The binder covers a largely hydrophobic sheet surface and a neighbouring helix on an AraC-type arabinose-binding/dimerisation domain-containing protein from Myxococcales. Leucines, valines and phenylalanines make up much of this patch, with charged and polar side chains among and around them.

Target sequence: MTMEIAVLHRAACATVVDYRCRARPGDPAVEERHRDLSLSYVRRGSFGYRSRGAAHELVAGATLVGHAGEAYRCTHDHHGGGDECLSFQFSADALEALGAAPRPWPA

Starting binder: DKKGRRIEVTISRSGDDDDGGNIVTVTVRYYVGEPVVIITMIVNRKTDIVTVTVERQPSPGKPPILLVIFIVEKPDKNGKSSIKVDSNLPLNQ

Here is the predicted structure of the unmutated complex.
């Protein structure tokens, strides 16, 4: 499986990634688990997405919210030519810090 | 209700008439007790510009405070994506 991952931004609050996959038909499904809360936008192509027993075909224009700890499976079925997905990822630590009131500076 | 962190997701489309909504807005609310972290991804499907804002609402009735804006524009002619980040708070790196 050939996948290009471009990290457009990495900070304590968020990681922004552009996934470009050149999966071929018949490539094995990838089973993973969302580490972080993610908001994703499919720019090009398509892929199968299965989570919590529900299967979806995500095509260009689709948006997806991935929940931390949620298992998912991606398939690259008959829609060869690859896909591109832009993803904004927020770790649990980042979310907690963003929600916490910072100590008043210098008050 | 449930104990622990609550996450609410709202997806809406807007835009005029026959195009069936060219703006897709995804809003995620992450409840950290009383404060809420509000993440809003706005996709303009015509321009391929994606804007994500991160805000903190300290308590009900208070206005959200903008923490960070991410703007990702259409890839250039070489396929290279660029991102603009504008942060206005001490939690930024």
């Amino acid at each position: 499986m050939t996948m290009e991952i471009a990290v457009l931004h990495r900070a304590a609050c968020a990681t922004v990634v552009d996934y470009r996959c050149r999966a071929r038909p018949g490539d094995p499904a990838v089973e993973e688990r969302h580490r972080d809360l993610s908001l994703s936008y499919v720019r090009r192509g398509s892929f199968g997405y299965r989570s919590r027993g529900a299967a979806h075909e995500l095509v260009a224009g689709a948006t997806l919210v991935g929940h931390a700890g949620e298992a998912y499976r991606c398939t690259h079925d008959h829609h060869g030519g690859g896909d591109e997905c832009l993803s904004f990822q927020f770790s649990a630590d980042a979310l907690e810090a963003l929600g916490a009131a910072p100590r008043p500076w210098p008050a | 209700d449930k104990k622990g962190r609550r996450i609410e997701v709202t997806i809406s489309r807007s835009g005029d008439d026959d195009d069936g909504g060219n703006i897709v807005t995804v809003t995620v609310r992450y409840y950290v007790g009383e404060p809420v972290v509000i993440i809003t991804m706005i996709v303009n499907r015509k321009t391929d510009i994606v804007t994500v804002t991160v805000e903190r609402q300290p308590s009900p009735g208070k206005p959200p405070i903008l923490l960070v804006i991410f703007i990702v524009e259409k890839p250039d002619k070489n396929g290279k994506s660029s991102i603009k980040v504008d942060s206005n708070l001490p939690l930024n790196q």

All structures and binding outcomes here are computed predictions, and none comes from an experiment.

The starting binder lays its strands across target Leu39, Phe88 and Phe90, while its loops reach target Arg20, Arg43 and Glu96. Each round makes several replacements in the baseline, the best design so far, and they carry forward only if the prediction improves.

## Round 1: Positions 39, 70 and 91

Changing Ile39 to Gly, Phe70 to Tyr and Leu91 to Ile is predicted to be deleterious. Glycine has no side chain to cover target Leu39 and Phe90, and Tyr70 keeps target His9 but trades Ala14, Val16 and Phe88 for Cys13. The whole binder shifts, plausibly because it has lost hydrophobic support.

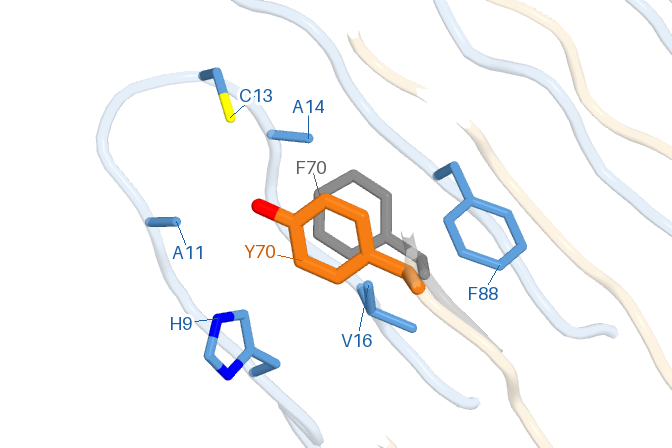
Phe70 to Tyr, with the old side chain gray, the new one orange, and target residues including His9, Cys13 and Phe88 blue. Each close-up shows one of several predicted models, with close polar atoms joined by dashes; a bond that most other predictions lack is treated as absent in the text.

## Round 2: Positions 32, 75 and 85

Val32 to Tyr, Pro75 to Gln and Val85 to Asn are together predicted to be neutral. Tyr32 hydrogen-bonds to the backbone of target Leu95 and Glu96, and Asn85 to target His9. These gains may be offset as position 75 loosens from target Arg43 and binder Tyr30 loses its hydrogen bond to target Glu96.

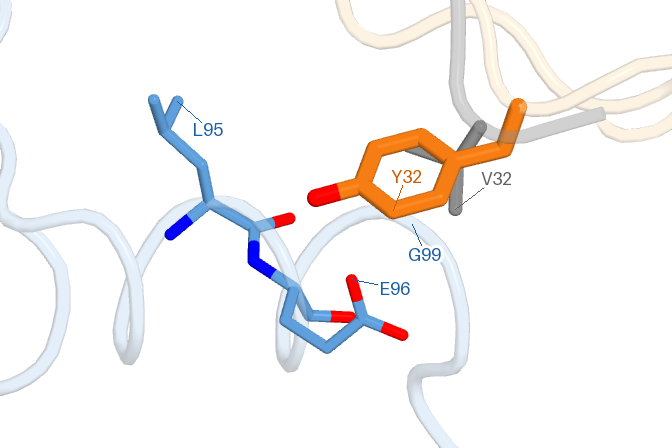
Val32 to Tyr beside target Leu95, Glu96 and Gly99.

## Round 3: Positions 5 and 75

With Arg5 to Asn and Pro75 to Lys, the design is a poorer predicted binder. Short, uncharged asparagine cannot keep the salt bridge to target Glu96. Lysine gives up proline's contact with target Arg43, and either loss could contribute.

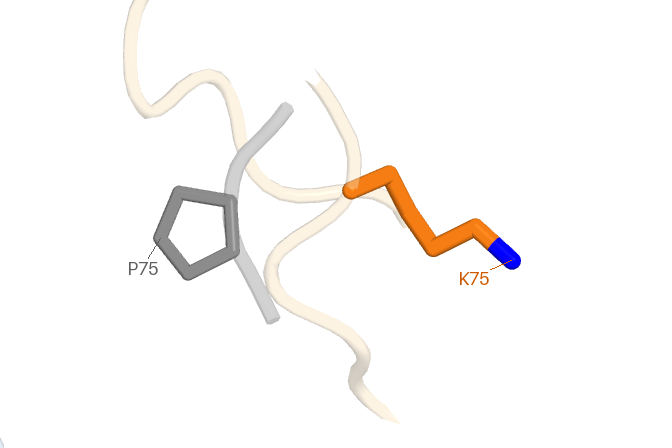
Pro75 to Lys, with the old binder overlaid on the new pose and no target residue near enough to draw.

## Round 4: Positions 30, 56, 75 and 79

Tyr30 to Arg, Arg56 to Gln, Pro75 to Trp and Gly79 to Thr leave the score about level. Arg30 still lies against the target helix, and Gln56 hydrogen-bonds to the backbone of target Leu98. New contacts apparently balance the weakened ones with target Arg43 and Arg20 and the loss of binder Arg5's salt bridge.

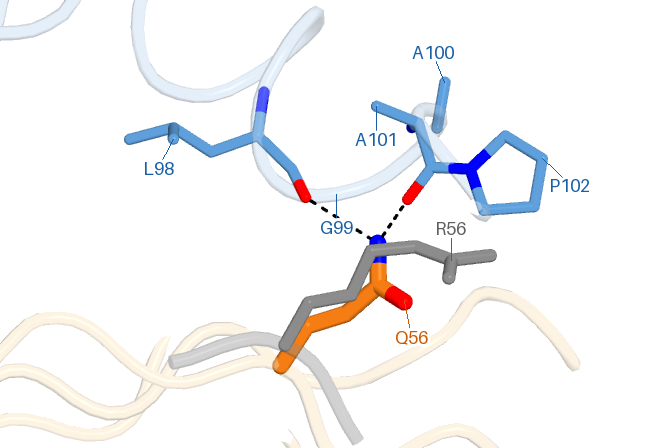
Arg56 to Gln near target Leu98, Gly99 and Ala101.

## Round 5: Positions 5, 7, 52 and 56

The combination of Arg5 to Lys, Ile7 to Lys, Val52 to Phe and Arg56 to Ile is predicted to be neutral. The salt bridge to target Glu96 moves from position 5 to Lys7, suggesting that one cation can stand in for another. Phe52 adds contact with target Leu39, while Ile56 only grazes target Gly99.

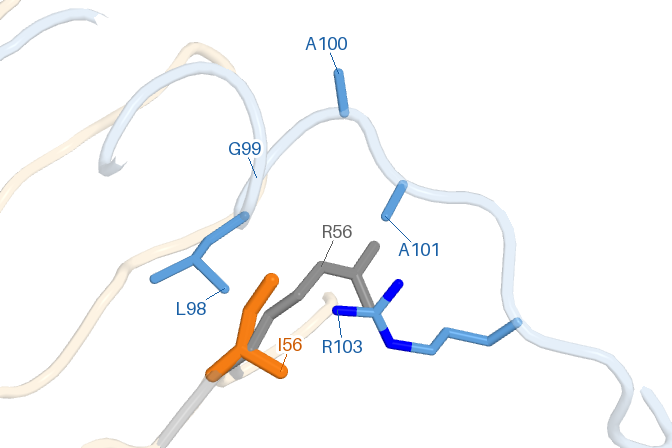
Arg56 to Ile near target Leu98, Gly99 and Arg103.

## Round 6: Positions 11 and 54

Ile11 to Arg with Val54 to Ala is predicted to be beneficial, and both enter the baseline. Arg11 only brushes target Thr63, Leu64 and Val65, and alanine gives up valine's close fit against target Phe90 and Leu98. The contacts do not explain the gain.

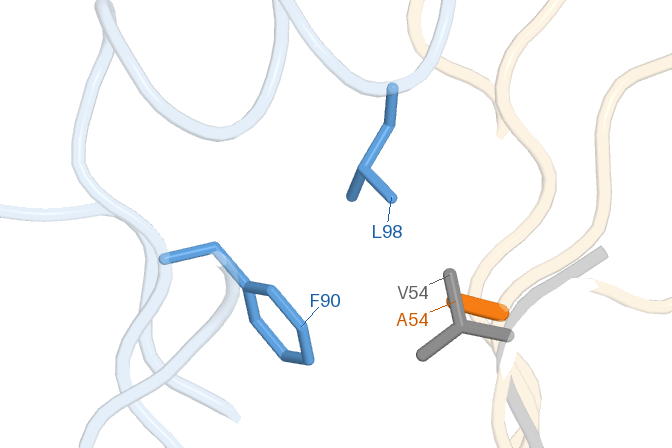
Val54 to Ala beside target Phe90 and Leu98.

## Round 7: Positions 26, 75, 83 and 93

A variant carrying Val26 to Tyr, Pro75 to Tyr, Ile83 to Met and Gln93 to Ala is inferior by the score. Tyr26 spreads onto target Leu64 and Val65, but Tyr75 leaves target Arg43. Met83 keeps target Leu8 while losing His9 and Val16, so branched isoleucine may fit there better.

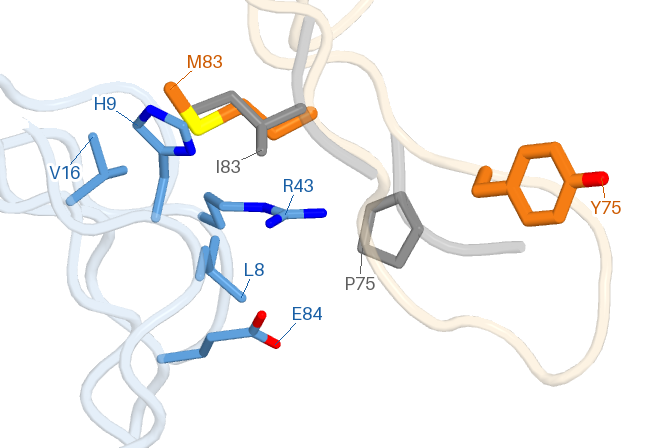
Ile83 to Met and Pro75 to Tyr, with target Leu8, His9, Val16 and Arg43.

## Round 8: Positions 5 and 86

Arg5 to Asn and Asp86 to Ser give a poorer predicted binder. Target Glu96 loses both its salt bridge with binder Arg5 and its hydrogen bond with binder Tyr30. Position 86 makes no lasting target contact in either form, so the asparagine is the likelier cause.

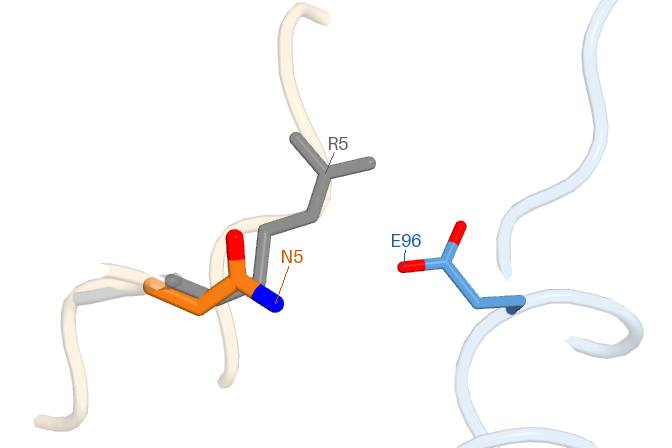
Arg5 to Asn beside target Glu96.

## Round 9: Positions 11, 67, 74 and 91

For Arg11 to Gln, Leu67 to Lys, Lys74 to Glu and Leu91 to Val, the predicted effect is neutral. Lys67 still rests on target Leu98, presumably through its hydrocarbon stem. Gln11 gains a hydrogen bond to target Thr63, perhaps compensating as target Arg43 loses its salt bridge to binder Asp48 and its hydrogen bond to binder Glu73.

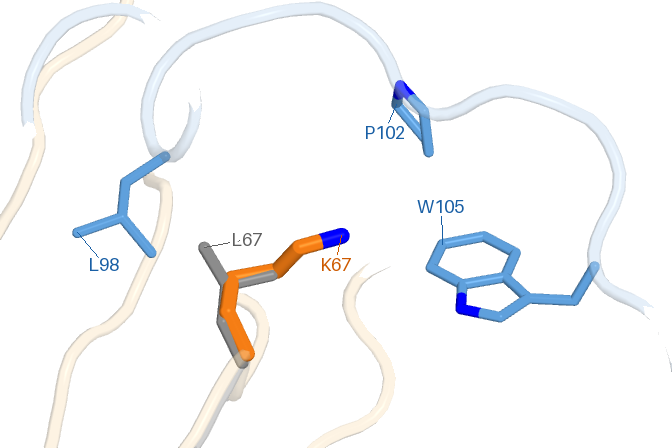
Leu67 to Lys near target Leu98, Pro102 and Trp105.

## Round 10: Positions 32, 70, 73 and 91

Val32 to Ile, Phe70 to Tyr, Glu73 to Asp and Leu91 to Ile make a better predicted binder, which becomes the baseline. Tyr70 keeps target His9, Ala14 and Phe88 and exchanges Val16 for Phe90. Ile91 reaches target Trp105, Asp73 preserves the backbone hydrogen bond to target Arg43, and Ile32 sits lightly on the helix.

Tyr70 and Ile91 also appear in round 1, which points to Gly39 as the likely liability there, although the backgrounds differ.

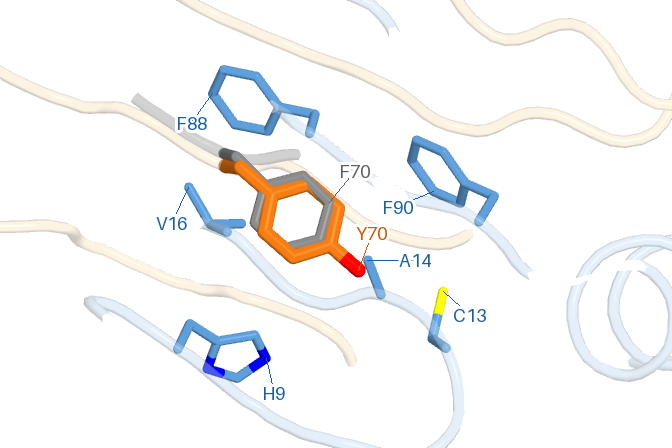
Phe70 to Tyr among target His9, Ala14, Phe88 and Phe90.

## Round 11: Positions 9, 11 and 39

Changing Val9 to Ile, Arg11 to Leu and Ile39 to Met is predicted to be strongly deleterious. Ile9 keeps target Val65, Leu11 stays marginal, and Met39 even adds target Leu37. Elsewhere, some contacts with target Arg43, Glu96 and Leu98 disappear. Altered side-chain shapes may disturb the fit, but the contacts hardly account for so large a drop.

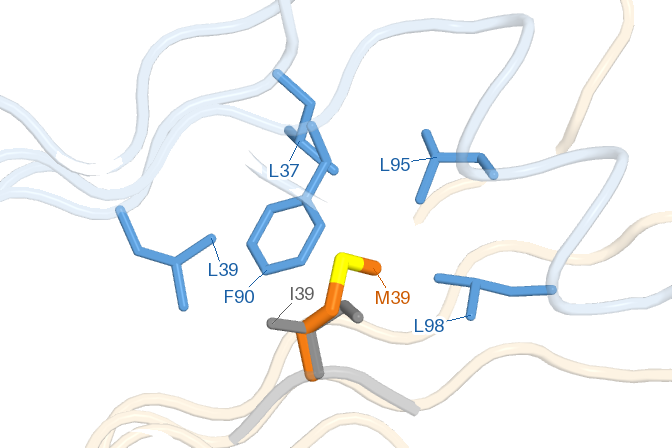
Ile39 to Met among target Leu37, Leu39, Phe90 and Leu95.

## Round 12: Positions 35 and 54

Pro35 to Thr with Ala54 to Val is inferior by the score. Thr35 meets target Gly99 and Val54 regains target Phe90, but binder Tyr70 loses that same ring and binder Ile39 loses target Leu95. Together with round 6, this suggests that a small residue at 54 leaves its neighbours room, though neither round isolates it.

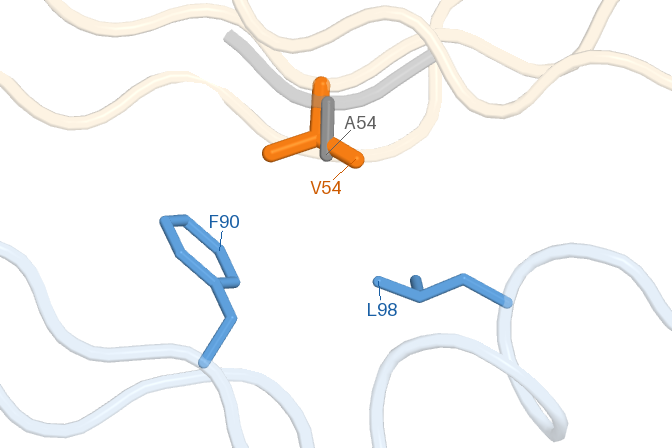
Ala54 to Val beside target Phe90 and Leu98.

## Round 13: Positions 7, 27 and 41

With Ile7 to Ala, Thr27 to Ile and Met41 to Gln, the design is superior by the score and becomes the baseline. Gln41 retains target Leu39 but releases Ser40 and Thr63, while positions 7 and 27 have little or no target contact. Binder Ser81 gains a hydrogen bond to target Arg43, but other contacts vanish, leaving the cause unclear.

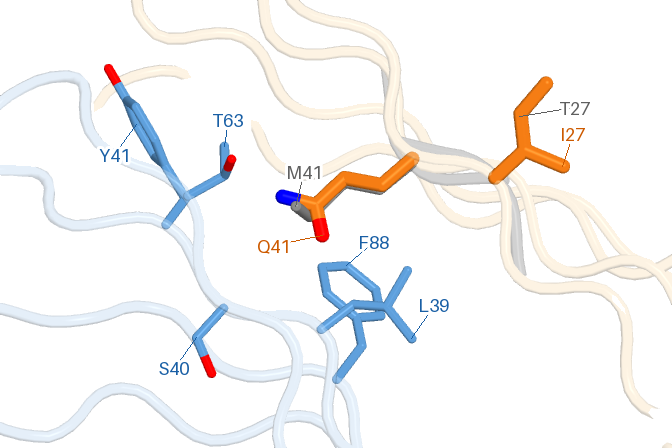
Met41 to Gln and Thr27 to Ile, with target Leu39, Ser40 and Thr63.

## Round 14: Positions 41 and 72

Gln41 to Thr and Val72 to Phe yield a far poorer predicted binder. Threonine scarcely reaches target Leu39, and Phe72 trades target Leu86 for Val16 while keeping Phe88. Binder Ile39 also loses target Leu39 and Leu95, so the bulky ring may be wedging the surfaces apart.

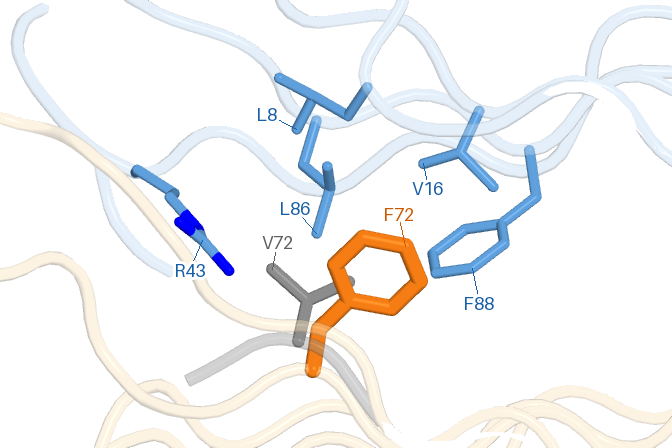
Val72 to Phe among target Val16, Leu86 and Phe88.

## Round 15: Positions 24, 56 and 79

Val24 to Thr, Arg56 to Thr and Gly79 to Arg are jointly predicted to be deleterious. Position 24 remains peripheral, and Thr56 loses target Gly99. Arg79 forms a salt bridge with target Glu84 but also approaches target Arg20 and Arg44, where repulsion may cancel the benefit.

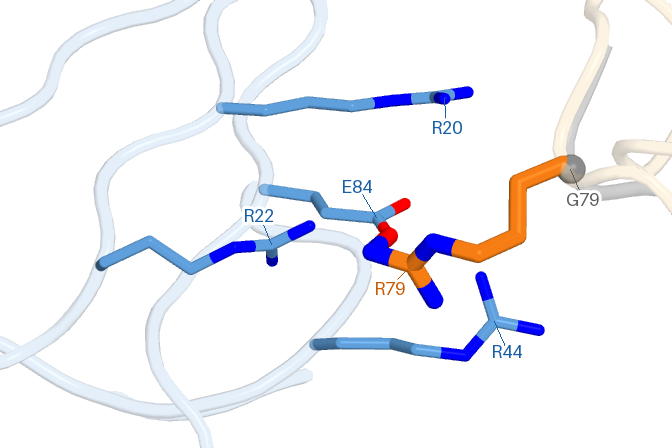
Gly79 to Arg near target Arg20, Arg44 and Glu84.

## Round 16: Positions 5 and 48

The pairing of Arg5 to Lys and Asp48 to Phe is markedly inferior by the score. Phenylalanine can supply neither aspartate's hydrogen bond to target Tyr41 nor its salt bridge to target Arg43. Lys5 also loses the salt bridge to target Glu96, and the binder changes position, plausibly for lack of these polar anchors.

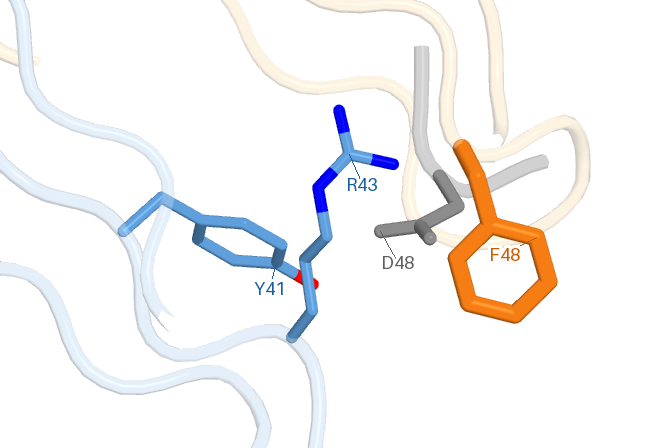
Asp48 to Phe beside target Tyr41 and Arg43.

## What the predictions favor

The best design is that of round 13, a far better predicted binder than the start, with a confidently modelled interface. It carries Ile7 to Ala, Ile11 to Arg, Thr27 to Ile, Val32 to Ile, Met41 to Gln, Val54 to Ala, Phe70 to Tyr, Glu73 to Asp and Leu91 to Ile.

Final binder: DKKGRRAEVTRSRSGDDDDGGNIVTVIVRYYIGEPVVIITQIVNRKTDIVTVTAERQPSPGKPPILLVIYIVDKPDKNGKSSIKVDSNLPINQ

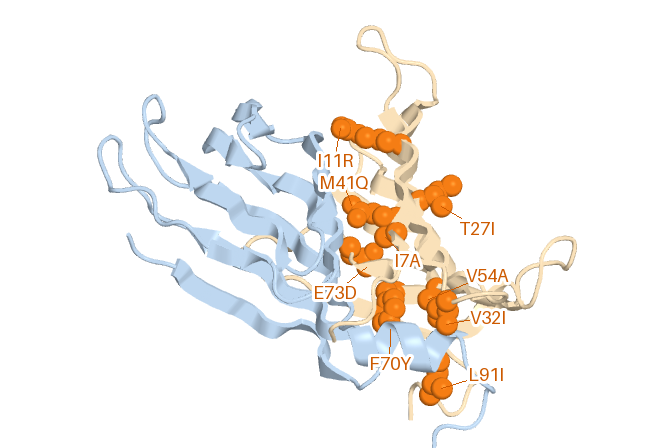
The final complex, with the target pale blue, the binder pale orange and side chains that differ from the start as orange spheres.

Because replacements come in groups, preferences at single positions are inferences. The predictions favor a core of branched hydrophobic side chains: binder Val28 and Ile39 over target Leu39, and binder Val50, Val52 and Val72 around target Phe88. An aromatic ring at binder position 70 and isoleucine at 83 cover the region around target His9. Small alanine appears to suit binder position 54, and glutamine is accommodated at 41.

Around this core, the favored design matches the target's charges, with binder Arg5 facing target Glu96 and binder Asp48 engaging target Tyr41 and Arg43. It also keeps binder Pro75 against target Arg43 and binder Gly79 beside target Arg20.

The predictions argue against removing the charged anchors without compensation, putting glycine or methionine at binder position 39, enlarging 54 or 72, or placing a positive charge at 79 among the target's arginines.